Design review of a minibinder against a RelE/ParE family toxin

Target sequence: MRMLVTDSFYEDYNGIIKFLIENNATQKYIAKVESEIKQALDSIEESPYGNPKIEDTPFRKKIRFKYITLYVIYDEFVRVARVFHEKEDWINELD

Starting binder sequence: MKIKFTEEDIKLLKEYKEKVEEAKDDEIFERFIEFLEKILKENPDSRRVKFTLRSLKGARKYKGEVRIKLSKIIVGVGVSTLLEAAAA

Co-folded model of the target and the binder:
Amino acid sequence: MRMLVTDSFYEDYNGIIKFLIENNATQKYIAKVESEIKQALDSIEESPYGNPKIEDTPFRKKIRFKYITLYVIYDEFVRVARVFHEKEDWINELD
Amino acid sequence: MKIKFTEEDIKLLKEYKEKVEEAKDDEIFERFIEFLEKILKENPDSRRVKFTLRSLKGARKYKGEVRIKLSKIIVGVGVSTLLEAAAA
């Protein structure tokens, strides 16, 4: 199944990296975060139905490491919409 | 995942990684964007190239020192990841 990763996802990702910089994370740790988020995308692409749907929304969530990736399944493709740190109030970011 | 890098591309990746540490403005990051766009044309399915390119373009929304600091990290992590993929 094809996977489309949106501009909003990359904006979220940049916000995560910016937060890590502001909190003095090492480049090695930032590289691990990037790796884990990319692996979440690989997992979504391989098994899009393998993650729980969020009640009363079209979104499914993939939890990996400390990050939650939100995506929607359409007939012919998967749209990856957002990524948040697990401690963010990401439910209020959903529209 | 397969990235087709020439020896010259690898040299440029390493040079960009080093040069961005001294950056005082956005010019070097715009040049690296152009380079990544070339690499993406040759590797259109590369998530790693696309990830670095799209993140670096997204950093344009920030101004001044914030953009520079964020862009340096994006390039540093992105180049390291791309070089690892080339070695695989």

The target was a type II toxin-antitoxin system RelE/ParE family toxin from Lactococcus hodotermopsidis, or possibly one domain of it, and the site was mostly helical. The 88-residue binder met it chiefly through its third and fourth helices. On the third, Phe51 sat among the target's aromatic residues, while Arg47 formed salt bridges with target Asp42 and Glu45, and Arg54 with target Asp7. On the fourth, Val66, Leu70, Ile73 and Val77 lay along a stretch that included target Ile17, Lys18, Ile21, Ile30 and Ala31.

All structures and binding effects described here were computed, and none was measured. Each trial made one mutation in the template, meaning the best design up to that point, and was compared with it.

The first trial put tryptophan in place of Lys69, a fourth-helix residue that only grazed target Ile21. The variant was predicted to bind far more weakly than the template and was set aside. It had no reliable bound structure, so the cause was uncertain, though a bulky ring may have been hard to accommodate at the interface's edge.

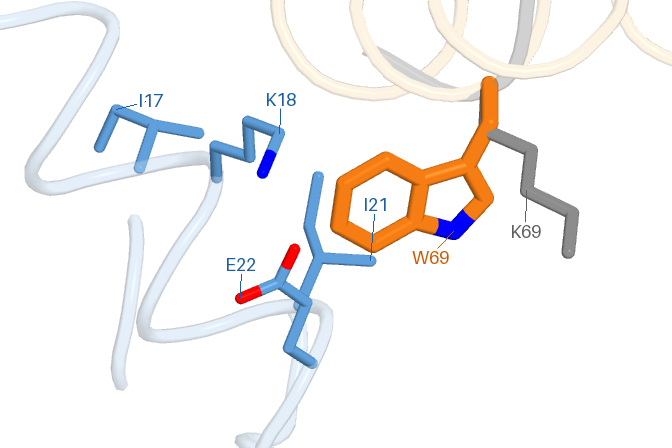
Tryptophan in place of Lys69, laid onto the template's pose near target Ile17, Lys18, Ile21 and Glu22, with the old side chain gray, the new one orange and target residues blue. In every panel, a dashed line is a polar contact in that particular model; only those that persist from model to model count as bonds in the text.

The second trial put glutamate in place of Val66, which rested against target Lys18 from the fourth helix. The modelled interaction gained strength, and the variant became the template. Glu66 kept that contact and added a salt bridge to Lys18, although it also came near the like charge of target Glu22. Elsewhere, binder Arg54 gained a hydrogen bond to the backbone of target Val5, and binder Ser55 a further one to target Asn14. An acid beside the lysine plausibly helped, as may these distant bonds.

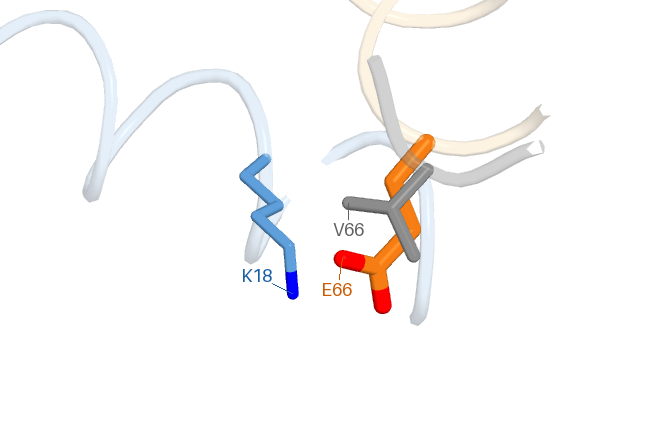
Glutamate in place of Val66, shown with target Lys18.

The third trial put proline in place of Ile73, which lay against target Ile17, Ile21, Gln27 and Ile30. Under this mutation, the interface was expected to become much weaker, and the template stayed. No dependable pose emerged. Proline lacks the amide hydrogen that helical bonding needs, so it probably disturbed the fourth helix as well as giving up hydrophobic contact.

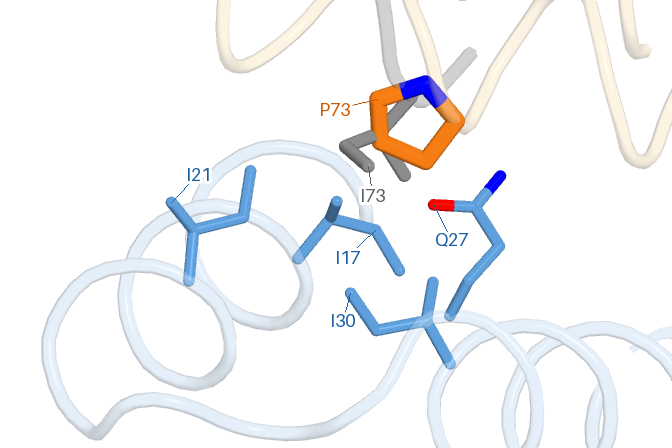
Proline in place of Ile73, shown with target Ile17, Ile21, Gln27 and Ile30.

The fourth trial put aspartate in place of Glu66, the salt-bridge partner of target Lys18. Predicted binding was on par with the template, so glutamate stayed. The shorter Asp66 still touched Lys18 but lost both the salt bridge and the close approach to target Glu22. Those losses may have cancelled, or a negative charge near the lysine may have been enough.

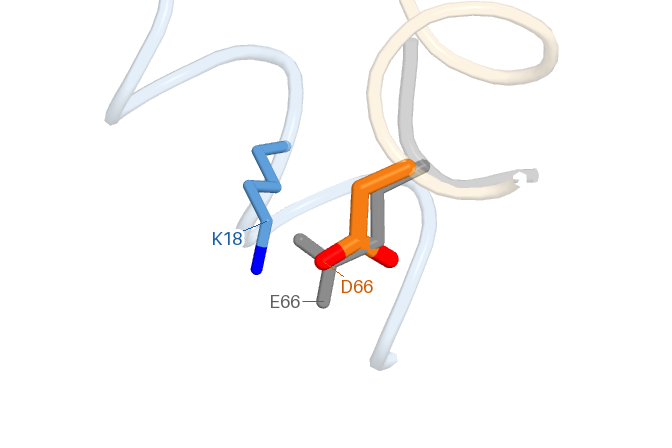
Aspartate in place of Glu66, shown with target Lys18.

The fifth trial put isoleucine in place of Ala59, a third-helix residue in slight contact with target Asn14. The computed interaction lost a great deal of strength, and the mutation was dropped. The variant could not be placed on the target with confidence. A branched side chain may have been too large for the space beside Asn14.

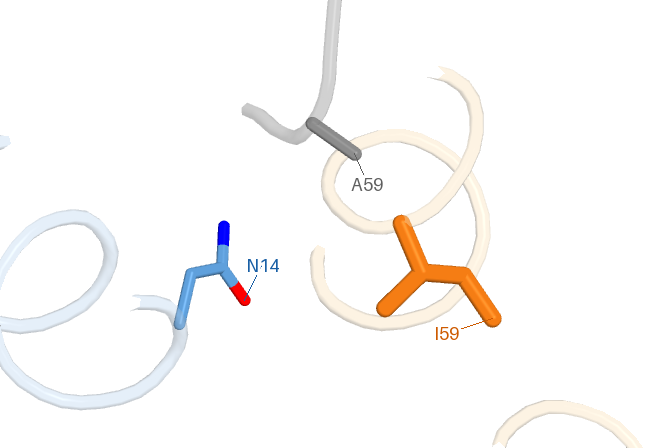
Isoleucine in place of Ala59, shown with target Asn14.

The sixth trial put glutamate in place of Lys61, which brushed target Glu11 from the third helix. The predicted interface became far weaker, with no trustworthy pose, and the template was unchanged. The mutation brought like charges into the same neighbourhood, but so marginal a contact did not explain so large a loss.

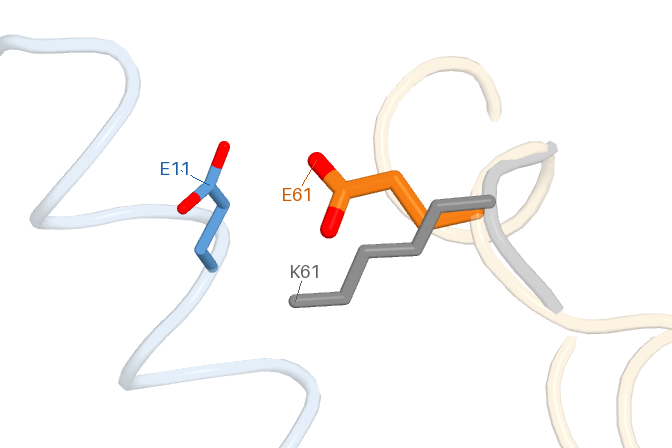
Glutamate in place of Lys61, laid onto the template's pose near target Glu11.

The seventh trial put tyrosine in place of Phe51, whose ring was surrounded by target Phe9, Tyr10, Tyr13, Lys38 and Leu41. This variant was expected to bind much more weakly and was not kept. Its position on the target was unresolved. Tyrosine adds only a hydroxyl, which suggested that this largely hydrophobic pocket had little room for a polar tip.

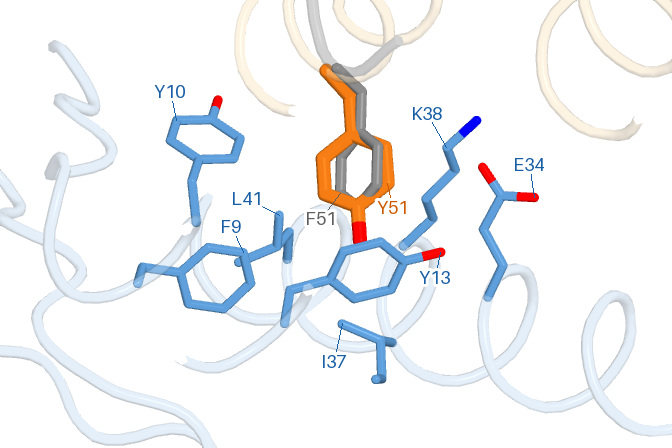
Tyrosine in place of Phe51, shown with target residues including Phe9, Tyr10, Tyr13, Lys38 and Leu41.

The eighth trial put lysine in place of Ile73, the residue facing target Ile17, Ile21, Gln27 and Ile30. The modelled interaction weakened sharply, and isoleucine stayed. No convincing complex was obtained. Burying a charge among the target's isoleucines would be costly, which was the likely reason.

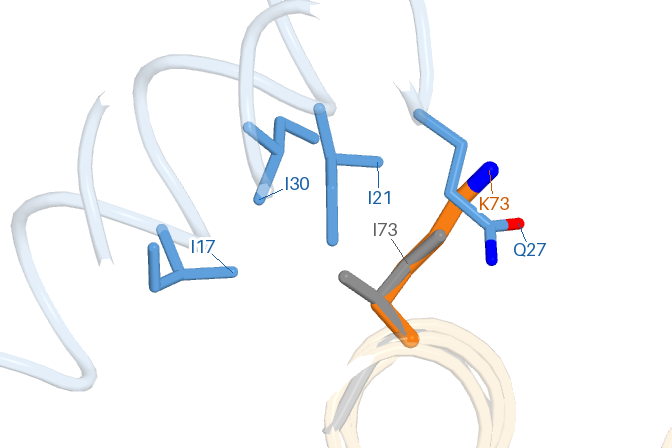
Lysine in place of Ile73, laid onto the template's pose near target Ile17, Ile21, Gln27 and Ile30.

The ninth trial put lysine in place of Glu66, which paired with target Lys18 and lay close to target Glu22. With the charge reversed, the interface was predicted to become far weaker, and the variant was discarded. It had no settled pose. Since both acids had suited this position, repulsion from Lys18 probably outweighed any attraction to Glu22.

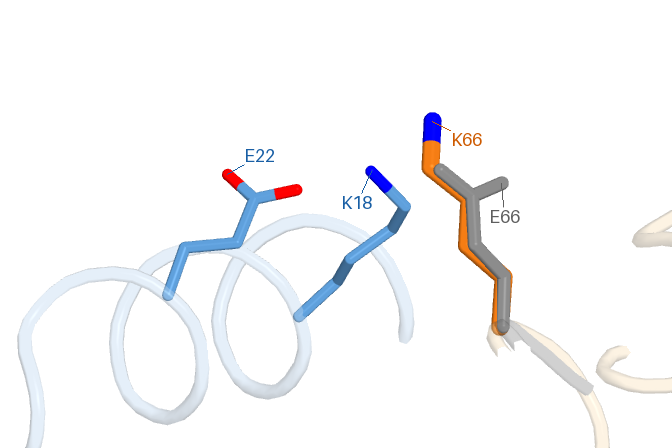
Lysine in place of Glu66, laid onto the template's pose near target Lys18 and Glu22.

The tenth trial put glutamate in place of Ala85, near the end of the fourth helix and without lasting contact with the target. The variant showed stronger predicted binding and became the template, carrying Glu66 with it. Glu85 made no steady contact either. However, binder Thr81 gained a hydrogen bond to target Glu34, while binder Arg48 came close to the like-charged target Lys38. Any benefit was presumably indirect, perhaps through a small shift of the helix.

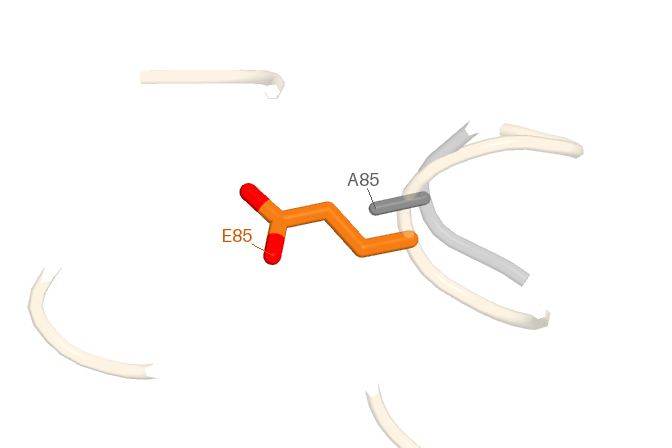
Glutamate in place of Ala85, with no target residue close enough to be drawn.

The eleventh trial put valine in place of Ile73, which in this template touched target Ile17, Ile21 and Ile30. The computed interaction grew stronger, and the variant became the template, joining Val73 to Glu66 and Glu85. Valine reached the same isoleucines, so the contacts alone did not explain the gain. A slightly smaller hydrophobic side chain may have fitted the patch more comfortably.

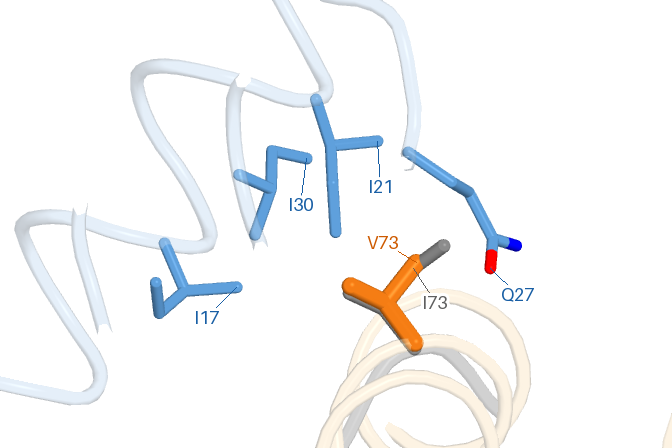
Valine in place of Ile73, shown with target Ile17, Ile21, Gln27 and Ile30.

The twelfth trial put valine in place of Phe51, still seated among target Phe9, Tyr10, Tyr13, Lys38 and Leu41. The interface was expected to become weaker, and phenylalanine stayed. Val51 reached only Tyr13. Binder Arg47 picked up contact with target Leu41, but binder Arg54 lost its hydrogen bond to the target's Val5 backbone. Valine was apparently too small to fill the pocket.

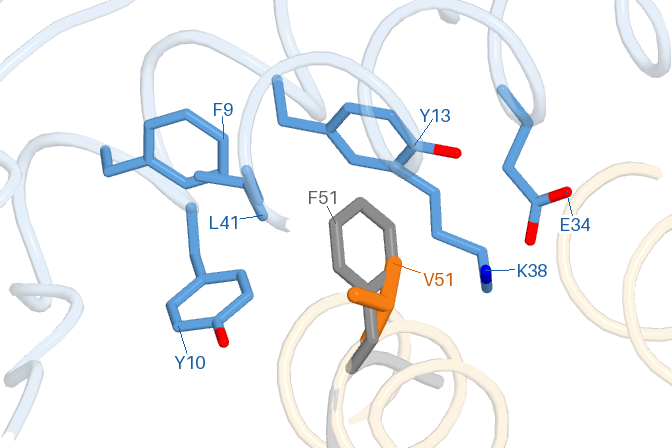
Valine in place of Phe51, shown with target Phe9, Tyr10, Tyr13, Glu34, Lys38 and Leu41.

The thirteenth trial put tyrosine in place of Phe51 again, with the same pocket around it but Val73 and Glu85 now present. Predicted binding fell far below that of the template, which was retained. Tyr51 kept contact with target Phe9, Tyr10, Tyr13 and Lys38 but exchanged Leu41 for Glu34, and binder Ser55 lost a hydrogen bond to target Asn14. The hydroxyl may have displaced the ring, so that being aromatic was not enough.

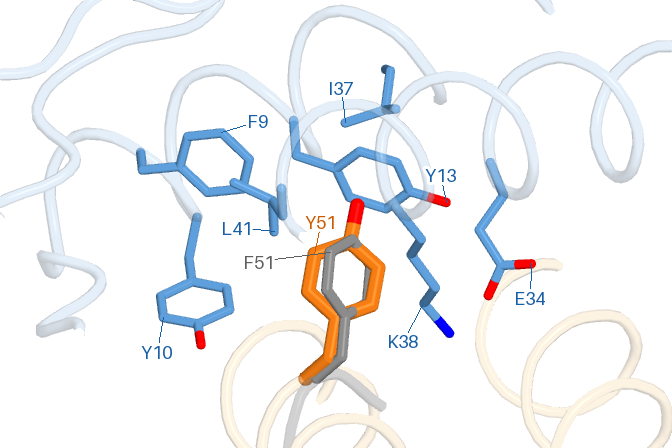
Tyrosine in place of Phe51, shown with target residues including Phe9, Tyr10, Tyr13, Glu34 and Leu41.

The fourteenth trial put tyrosine in place of Leu70, which lay against target Asn14 and Ile17 from the fourth helix. The modelled interaction kept about the same strength, and leucine stayed. Tyr70 instead met target Lys18, Ile21 and Glu22, hydrogen bonding to the last. Binder Arg47 gained contact with target Lys38 and Leu41, and binder Phe51 with target Glu34. Against that, binder Arg54 lost its bond to target Val5, and binder Ser55 lost its contact with target Tyr13 and its backbone hydrogen bond to target Asn14. Gains and losses seemed to balance.

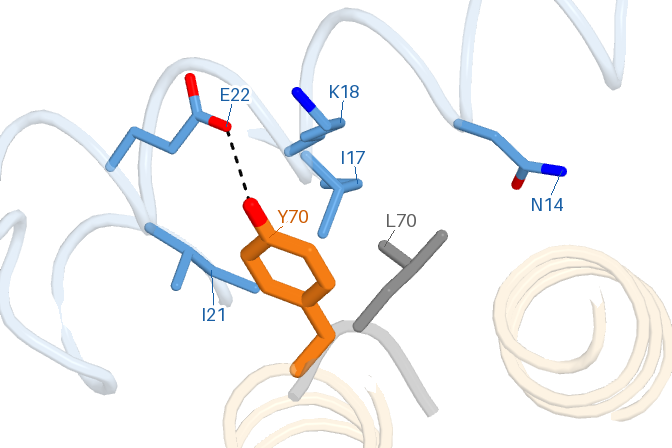
Tyrosine in place of Leu70, shown with target Asn14, Ile17, Lys18, Ile21 and Glu22.

The fifteenth trial put alanine in place of Lys61, which lightly touched target Glu11. The predicted interface became neither stronger nor weaker, and the mutation was not adopted. Ala61 had no persistent contact with the target, suggesting that the lysine had contributed little.

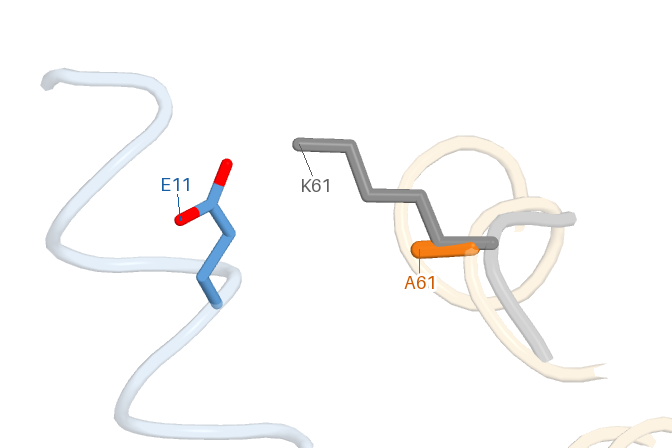
Alanine in place of Lys61, shown with target Glu11.

The sixteenth trial put alanine in place of Val73, which sat against target Ile17, Ile21 and Ile30. The variant was predicted to bind more weakly, so valine stayed. Ala73 reached only Ile21. Trimming isoleucine to valine had preserved the hydrophobic contacts, but a lone methyl group probably left the patch underfilled.

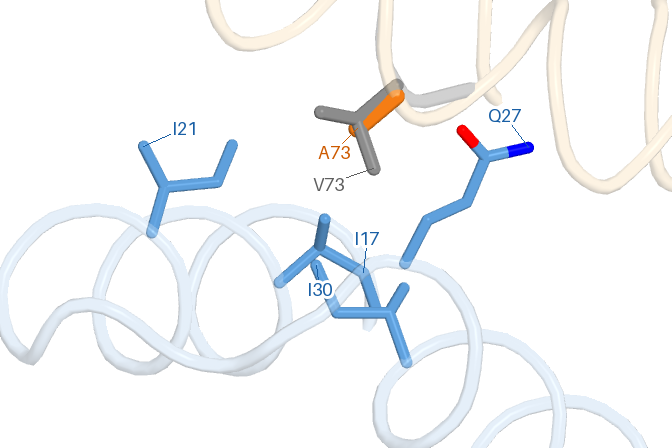
Alanine in place of Val73, shown with target Ile17, Ile21, Gln27 and Ile30.

The seventeenth trial returned to glutamate in place of Lys61, still at the fringe of target Glu11. The computed interaction held roughly the strength of the template, which stayed as it was. Glu61 made no steady contact. The same mutation had fared far worse before Val73 and Glu85 were present, so simple repulsion from Glu11 could not account for both results. The later template may have been more tolerant, or the earlier prediction less dependable.

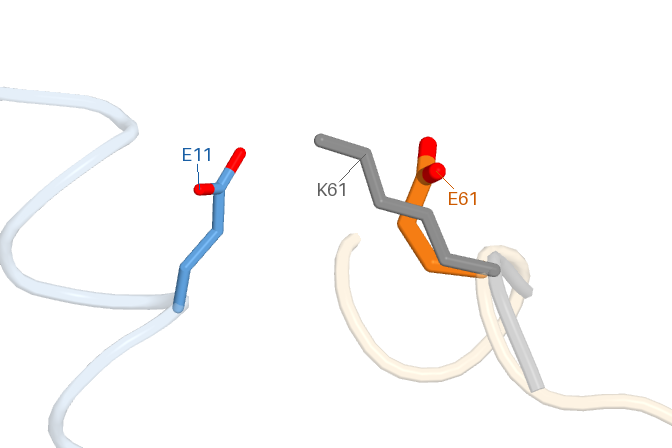
Glutamate in place of Lys61, shown with target Glu11.

The best design came from the eleventh trial and carried glutamate in place of Val66, valine in place of Ile73 and glutamate in place of Ala85. It was predicted to bind far better than the starting design, with a confidently modelled interface.

Final binder sequence: MKIKFTEEDIKLLKEYKEKVEEAKDDEIFERFIEFLEKILKENPDSRRVKFTLRSLKGARKYKGEERIKLSKVIVGVGVSTLLEEAAA

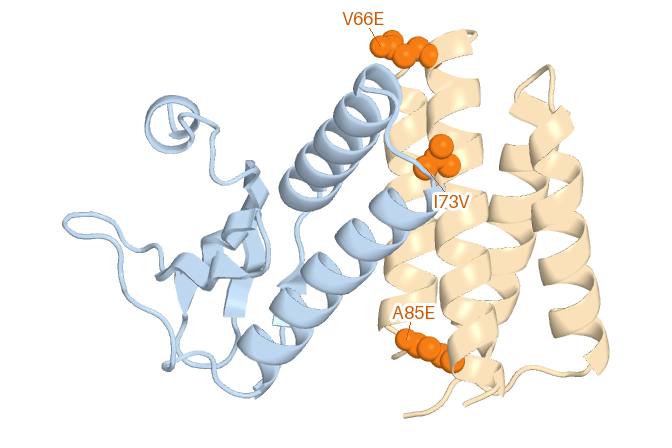
The whole final complex, with the target pale blue, the binder pale orange and the side chains that differ from the start as orange spheres.

The predictions favored two hydrophobic anchors on the binder. Position 51 did best with phenylalanine in the pocket of target Phe9, Tyr10, Tyr13, Lys38 and Leu41, and position 73 with valine against target Ile17, Ile21 and Ile30. They also favored an acid at position 66 beside target Lys18, whether glutamate or aspartate, and glutamate at position 85 for less clear reasons. Position 70 accepted leucine or tyrosine, and position 61 mattered little in the final template. Binder Arg47 and Arg54 paired with the target's acids, Ser55 bonded to target Asn14, and Val77 and Thr81 met target Glu34, though none of these positions was varied. The predictions argued against tyrosine or valine at 51, proline, lysine or alanine at 73, lysine at 66, and the added bulk of isoleucine at 59 or tryptophan at 69.